# A nanobody against a heavy-metal-associated domain

The site on this heavy-metal-associated domain from Actinomycetota posed a problem of mixed chemistry. Strands displaying arginines, valines and a phenylalanine lay beside a helix carrying both charges, so a binder had to cover greasy surface without stranding charged groups.

Target: MDEFVLGVTGMDCGACERRIEVSLGKVAGVRRVFADHDANQVRVVLDQGGSEAAVRATITAAGFQVKL

Starting nanobody: QVQLVQSGGGLVQAGGSLRLSCAASVRLSSSYYLGWYRQAPGKQRELVADIGRYDRTYYADSGKGRFTISRDNAKNTVYLQMNRLKPEDTAVYYCHADNMGPGGESAWGQGTQVTVSS

Here is the predicted structure of the unmutated complex.
């Protein structure tokens, strides 16, 4: 899977978007990240080395809730 | 419609450096990712580098450590600095703008030839 959208709550402002995007940018295989706090969504593009599970874990560790 | 106009490129000896530029016709919103792709004869177009908002960058393995993507938002321009060039880097290079927001649009630059001689 090269691209997916996650439901993510707890993002209250643009600073939260930046924090999520910076955190996900450090995850191996993450090519693109676009967080939208108004839509409660994080769009992710992975390269062939990326893991959606790692993305989900990183968001949770940053203090946000990922929908199943 | 976003139009992308590329400049730079040309012939360079192996080990040399080259800087590509790509200017957008209008200011791009923060939802755009800007990137560089390349296509050698008989091959598929491949990603070289991406840059997103907050200057988040991503590099394909082929140019990692040698290539640097950057941008100047005041000039609506994205750059690719290519160092320690190899003959394998010979290709047509394209810039790309891709709107990650709702209703996303994309645009490609016209392409510029980069030729690296041994």
């Amino acid at each position: 899977m090269d691209e997916f959208v996650l439901g993510v709550t707890g993002m209250d402002c643009g600073a939260c978007e930046r924090r999520i995007e910076v955190s996900l940018g450090k995850v191996a295989g993450v090519r693109r990240v676009f967080a939208d706090h108004d839509a409660n969504q994080v769009r992710v593009v992975l390269d062939q080395g990326g893991s959606e599970a790692a993305v989900r874990a990183t968001i949770t560790a940053a203090g946000f809730q990922v929908k199943l | 419609q976003v139009q992308l106009v590329q400049s730079g490129g040309g012939l360079v000896q192996a080990g040399g450096s080259l800087r590509l530029s790509c200017a957008a016709s209008v200011r791009l919103s923060s939802s755009y990712y800007l990137g560089w792709y390349r296509q050698a004869p008989g091959k598929q177009r491949e990603l070289v580098a991406d840059i997103g908002r907050y200057d988040r960058t991503y590099y394909a393995d082929s140019g990692k450590g040698r290539f640097t993507i950057s941008r100047d938002n005041a000039k609506n321009t994205v750059y690719l600095q290519m160092n320690r060039l190899k003959p394998e880097d010979t290709a047509v290079y394209y810039c790309h703008a891709d709107n990650m927001g709702p209703g996303g649009e994309s645009a490609w630059g016209q392409g510029t030839q980069v030729t690296v001689s041994s």

Residues are numbered sequentially along each chain, not by an antibody scheme, and all substitutions are in the binder. The structures and binding effects were computed, and none was tested experimentally.

## The CDR loops across helix and strands

The first design combined S31G, Y54R and Y58V. Binder S31 had rested on target F34, Y54 on target R18, and Y58 on target R31 and D47, hydrogen-bonding to the latter. The result was predicted to be a far looser binder than the starting design. No reliable pose emerged, leaving the cause unclear.

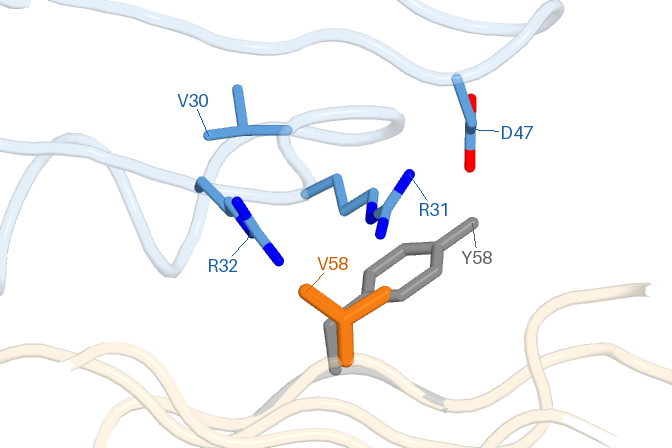
Y58V overlaid on the earlier pose near target V30, R31, R32 and D47, with the old side chain gray, the new one orange and target residues blue. Here and below, any dashes link polar atoms that lie close in one sampled model; the description keeps to bonds found in a majority of the models.

Y58N came with M100F, which replaced a methionine lying against target R32, F34 and R43. This binder was predicted to engage far less tightly than the running best. It could not be placed with confidence, and either substitution might have been responsible.

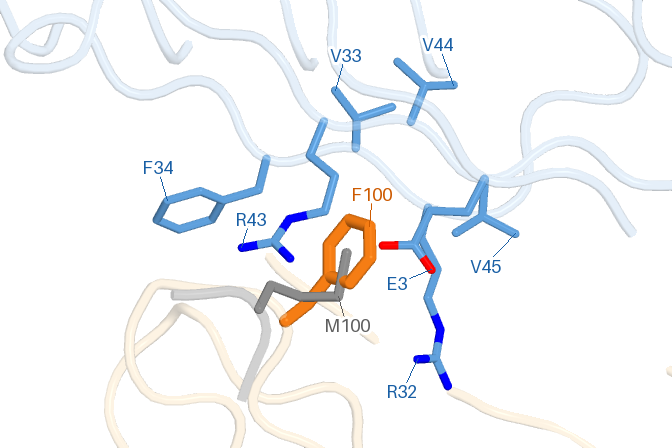
M100F with target R32, F34, R43 and V45.

S29P, Y54F and N99D followed; of the old residues, only Y54 had a steady contact, with target R18. Predicted binding increased, and all three were carried forward. F54 lay against target E21 as well as R18, while P29 and D99 made no lasting contact. A ring without its hydroxyl may have suited those side chains' aliphatic stems, although effects on loop shape could also have contributed.

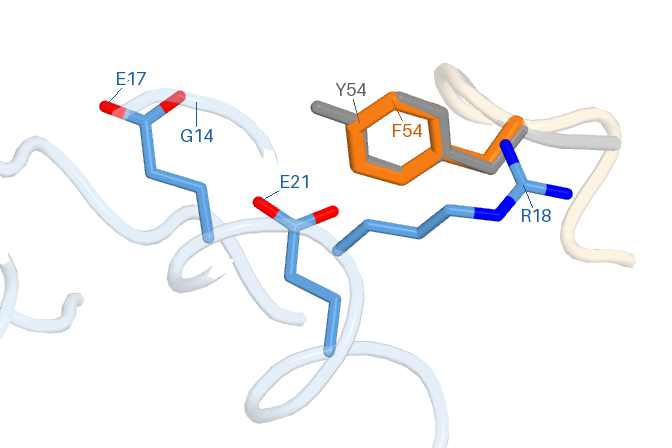
Y54F with target E17, R18 and E21.

S31F, Y58F and H96E altered the serine on target F34, the tyrosine bonded to target D47 and a histidine that grazed target R32. With these in place, modeled binding was far weaker than for the running best. E96 formed a salt bridge with target R32 and binder M100 reached target V45, but F31 had no stable contact and F58 kept its packing without the hydrogen bond. Those losses may have outweighed the gains.

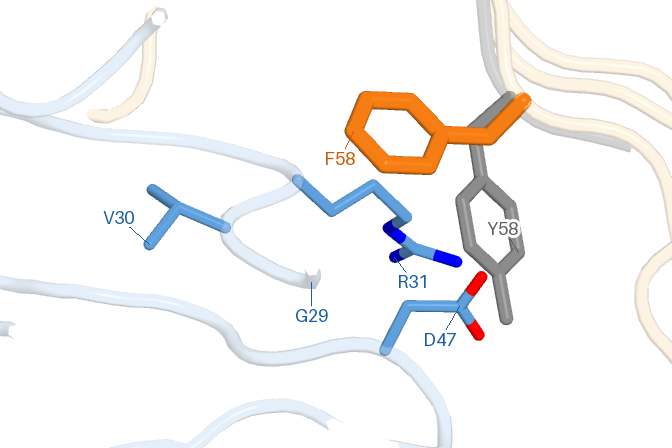
Y58F near target V30, R31 and D47, with the old binder superimposed on the new pose.

R53E reversed the charge of an arginine that formed salt bridges with target E17 and E21, lay against E21 and F34, and hydrogen-bonded to the A35 backbone. The predicted hold loosened greatly. No dependable pose was found, plausibly because a carboxylate would repel both glutamates.

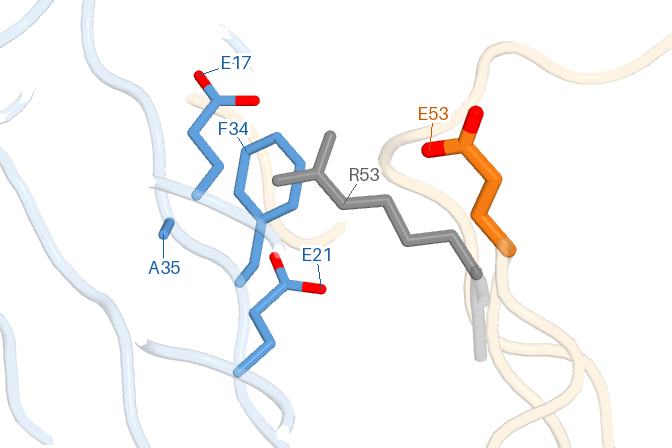
R53E with target E17, E21, F34 and A35.

R56I replaced an arginine that touched target G25 and hydrogen-bonded to the target's V30 backbone. Predicted affinity was gained, and this became the running best. I56 settled against target E21 and V22. A compact hydrophobic group probably covered this helix patch at less cost than a flexible, strongly hydrated arginine.

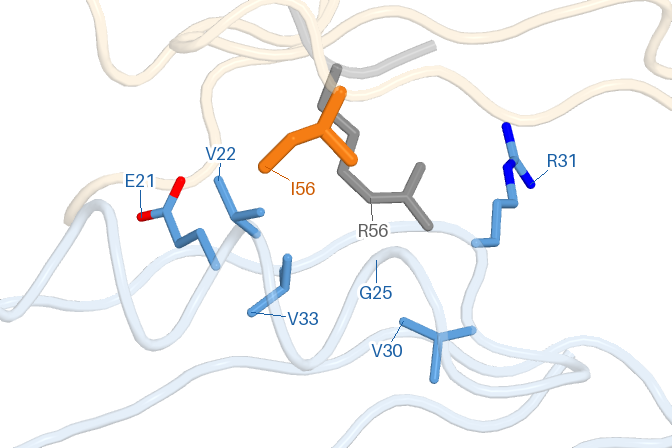
R56I with target E21, V22, G25 and V30.

## The strand face and its flanks

Y33W was paired with G101L. The tyrosine had lain on target R32 and hydrogen-bonded to the target's V33 backbone, while the glycine only brushed target F34. The resulting binder was predicted to be tighter than the running best, and both substitutions were kept. W33 retained the backbone bond and spread over target R31, R32 and V33. L101 met target F34 and R43, and binder M100 reached target V33 and V45. Broader coverage of the strands was the likely benefit, though neither substitution was tested alone.

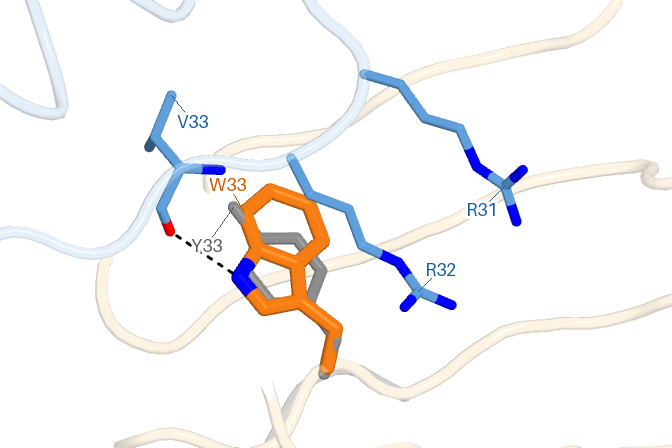
Y33W with target R31, R32 and V33.

Y58L and P102R changed the tyrosine, now spanning target V30, R31 and D47, and a proline resting on target R43. This binder was expected to engage far less tightly than the running best. L58 retained only target R31, R102 found no steady partner, and binder L101 and D98 lost packing on target R43 and R32, respectively. New hydrogen bonds from binder Y37 and the M100 backbone apparently did not compensate.

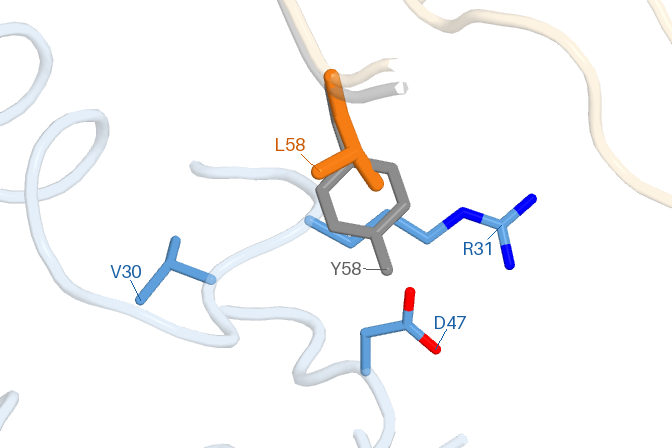
Y58L with target V30, R31 and D47.

S31F and P102A replaced residues touching target F34 and R43, respectively. The computed change in binding was a large decrease. Neither new residue held a contact, binder M100 left target V33, and L101 left target R43. The proline may have helped position CDR3, though S31F confounded that reading.

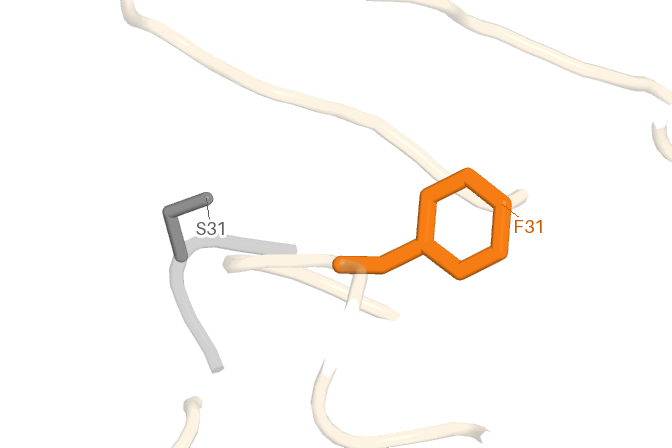
S31F with the old binder superimposed on the new pose and no target residue near enough to draw.

Y58L returned with D98Y, substituting the tyrosine bonded to target D47 and an aspartate paired with target R32. With both in place, predicted binding was far weaker than for the running best. Y98 lay on target R32 and hydrogen-bonded to target E3, while L58 again touched only target R31. Losing the salt bridge and the D47 bond probably cost more than the new contacts returned.

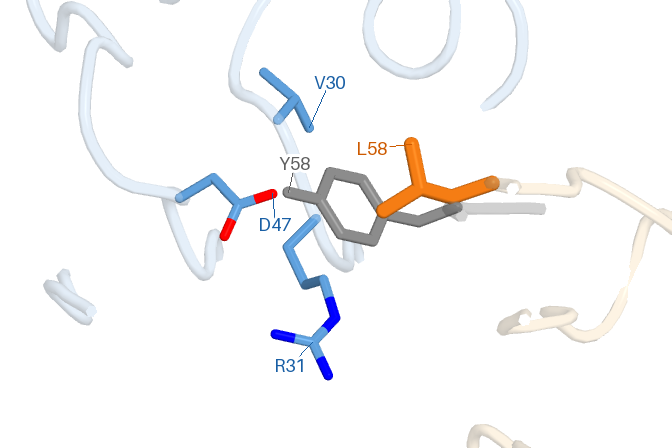
Y58L beside target V30, R31 and D47.

S31I and M100Y changed the serine on target F34 and the methionine now touching target R32, V33, F34, R43 and V45. The modeled hold loosened sharply. I31 made no consistent contact and Y100 kept only target F34. Binder Y32 reached that phenylalanine, but W33 lost its backbone bond and its contact with target R31. A rigid ring may have fitted the strands less well than flexible methionine.

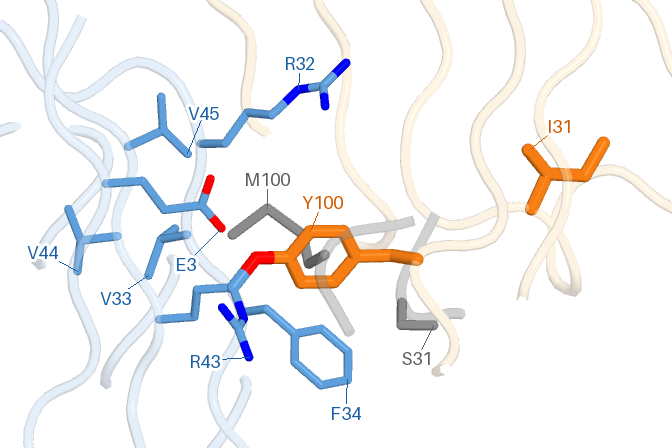
M100Y and S31I with target R32, V33, F34, R43 and V45.

## CDR2, from the helix to the strand edge

R53V removed the arginine bridging target E17 and E21. Predicted affinity was lost relative to the running best. V53 hardly reached target E21, and binder M100 slipped off target V45. The penalty was smaller than R53E had incurred, consistent with removing an attraction without adding a repulsion.

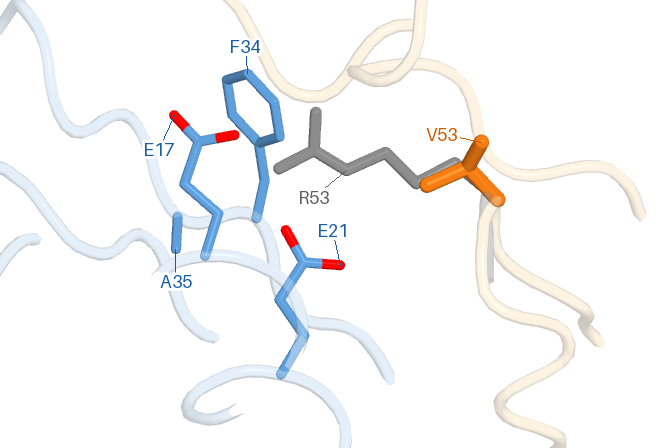
R53V with target E17, E21, F34 and A35.

W33L and Y58N replaced the aromatics covering target R31 to V33 and target V30, R31 and D47. The result was predicted to be a far looser binder than the running best. Its placement was uncertain, perhaps because both rings around target R31 were gone.

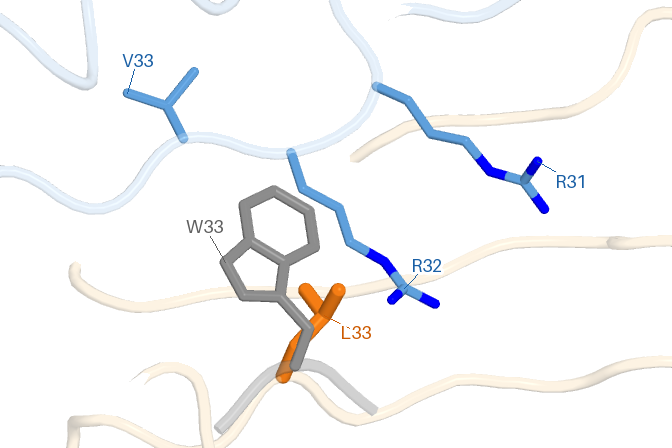
W33L with target R31, R32 and V33.

D50Y, R53L and F54M changed an aspartate paired with target R31 and R32, the arginine paired with target E17 and E21, and the ring on target R18 and E21. This binder was predicted to engage far less tightly than the running best. No convincing complex emerged; losing charge partners on both helix and strand was a plausible cause.

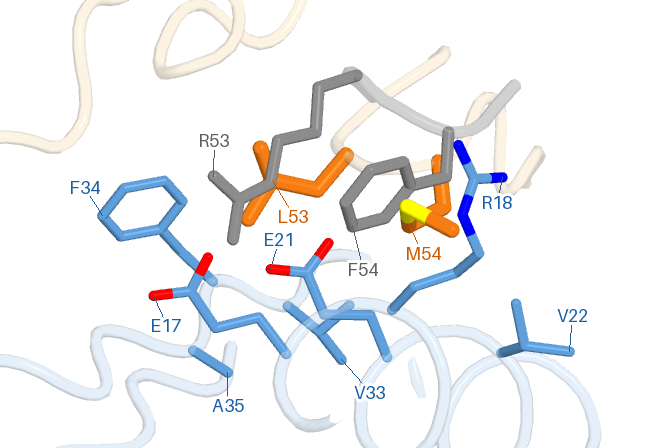
R53L and F54M overlaid on the earlier pose near target E17, R18, E21 and F34.

Y58T alone replaced the tyrosine that lay across target V30, R31 and D47. Predicted binding decreased. T58 touched target R31 and hydrogen-bonded to its backbone but reached neither V30 nor D47. This suggested that tyrosine's length and hydroxyl were useful, in keeping with the other substitutions there.

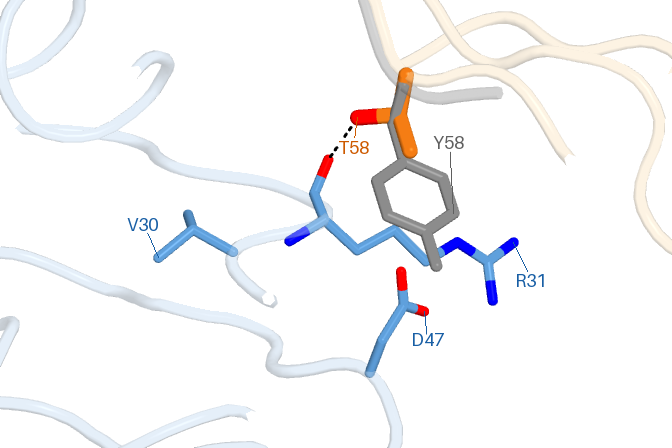
Y58T with target V30, R31 and D47.

## CDR3 and the helix contact

F54L, D98E and P102S altered contacts with target R18 and E21, R32, and R43, respectively. With these in place, computed binding was far weaker than for the running best. L54 kept only target R18, E98 preserved the salt bridge without the packing, and S102 merely grazed target R43. Binder I56, Y58 and M100 each lost a target valine, suggesting a generally poorer fit despite a new backbone hydrogen bond to target R43.

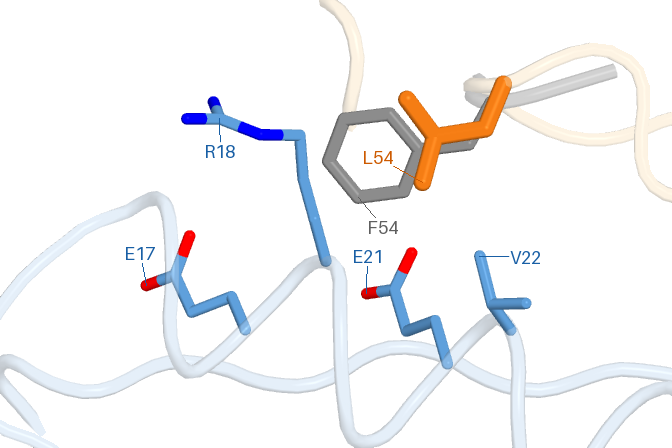
F54L with target E17, R18, E21 and V22.

M100E put a charge in place of the methionine stretched across the strands. The predicted hold loosened greatly. E100 formed salt bridges with target R32 and R43 and still touched F34, but it sat near target E3 and gave up V33 and V45. Binder W33 also lost its backbone bond. Despite the surrounding arginines, this spot seemed to prefer a flexible nonpolar chain.

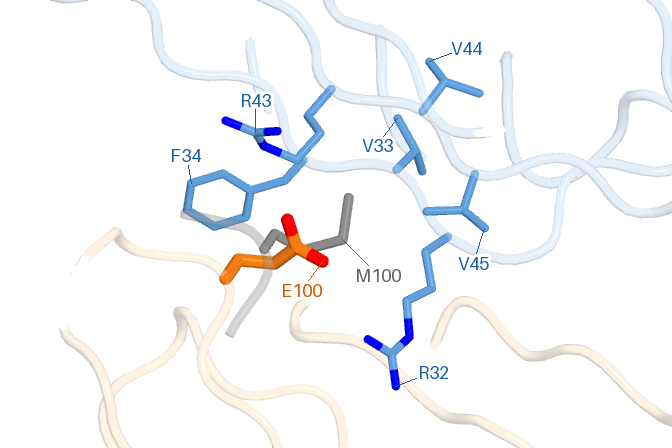
M100E with target R32, V33, F34, R43 and V45.

S31N, F54Y and L101G changed residues touching target F34, R18 and E21, and F34 and R43, respectively. Much predicted affinity was lost. N31 and Y54 kept their predecessors' partners, whereas G101 had no steady contact and binder M100 withdrew from target V33 and V45. This pointed to leucine supporting CDR3 packing, without isolating its effect.

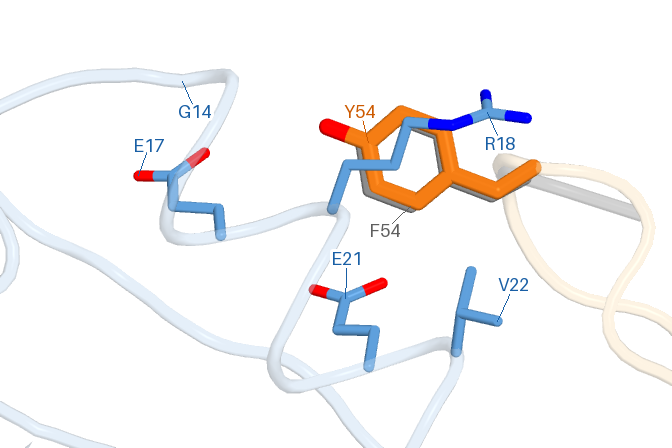
F54Y with target E17, R18, E21 and V22.

## What the site asks of a binder

The best design overall carried S29P, Y33W, Y54F, R56I, N99D and G101L. It was predicted to bind far better than the start, with a confidently modeled interface.

Final nanobody: QVQLVQSGGGLVQAGGSLRLSCAASVRLPSSYWLGWYRQAPGKQRELVADIGRFDITYYADSGKGRFTISRDNAKNTVYLQMNRLKPEDTAVYYCHADDMLPGGESAWGQGTQVTVSS

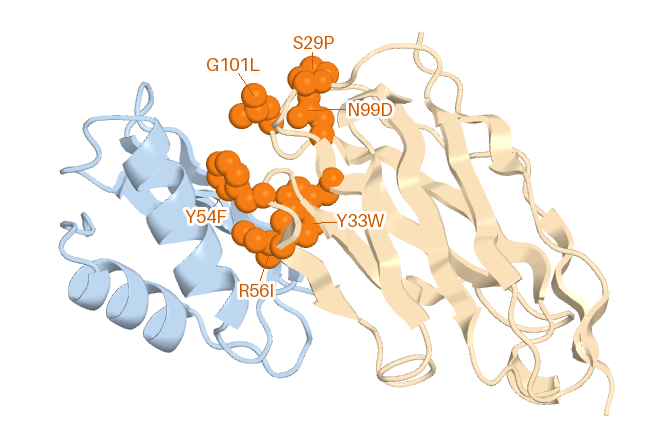
The final complex, with the target pale blue, the binder pale orange and side chains differing from the start as orange spheres.

The predictions favored matched charges surrounded by close packing. On the helix, that meant arginine at binder position 53 for target E17 and E21, with hydrophobic I56 beside target V22. On the strands, it meant Y58 reaching target D47 and flexible, nonpolar M100 between target R32 and R43. Single substitutions supported these choices.

Combined substitutions, less conclusively, favored binder W33 over target R31 to V33, F54 on the helix, D50 and D98 against the strand arginines, L101 and P102 by target R43, and small S31 beside target F34. The predictions argued against removing or reversing the charge at binder position 53, shortening 58, placing an acid or a ring at 100, and accepting new salt bridges at the expense of existing packing.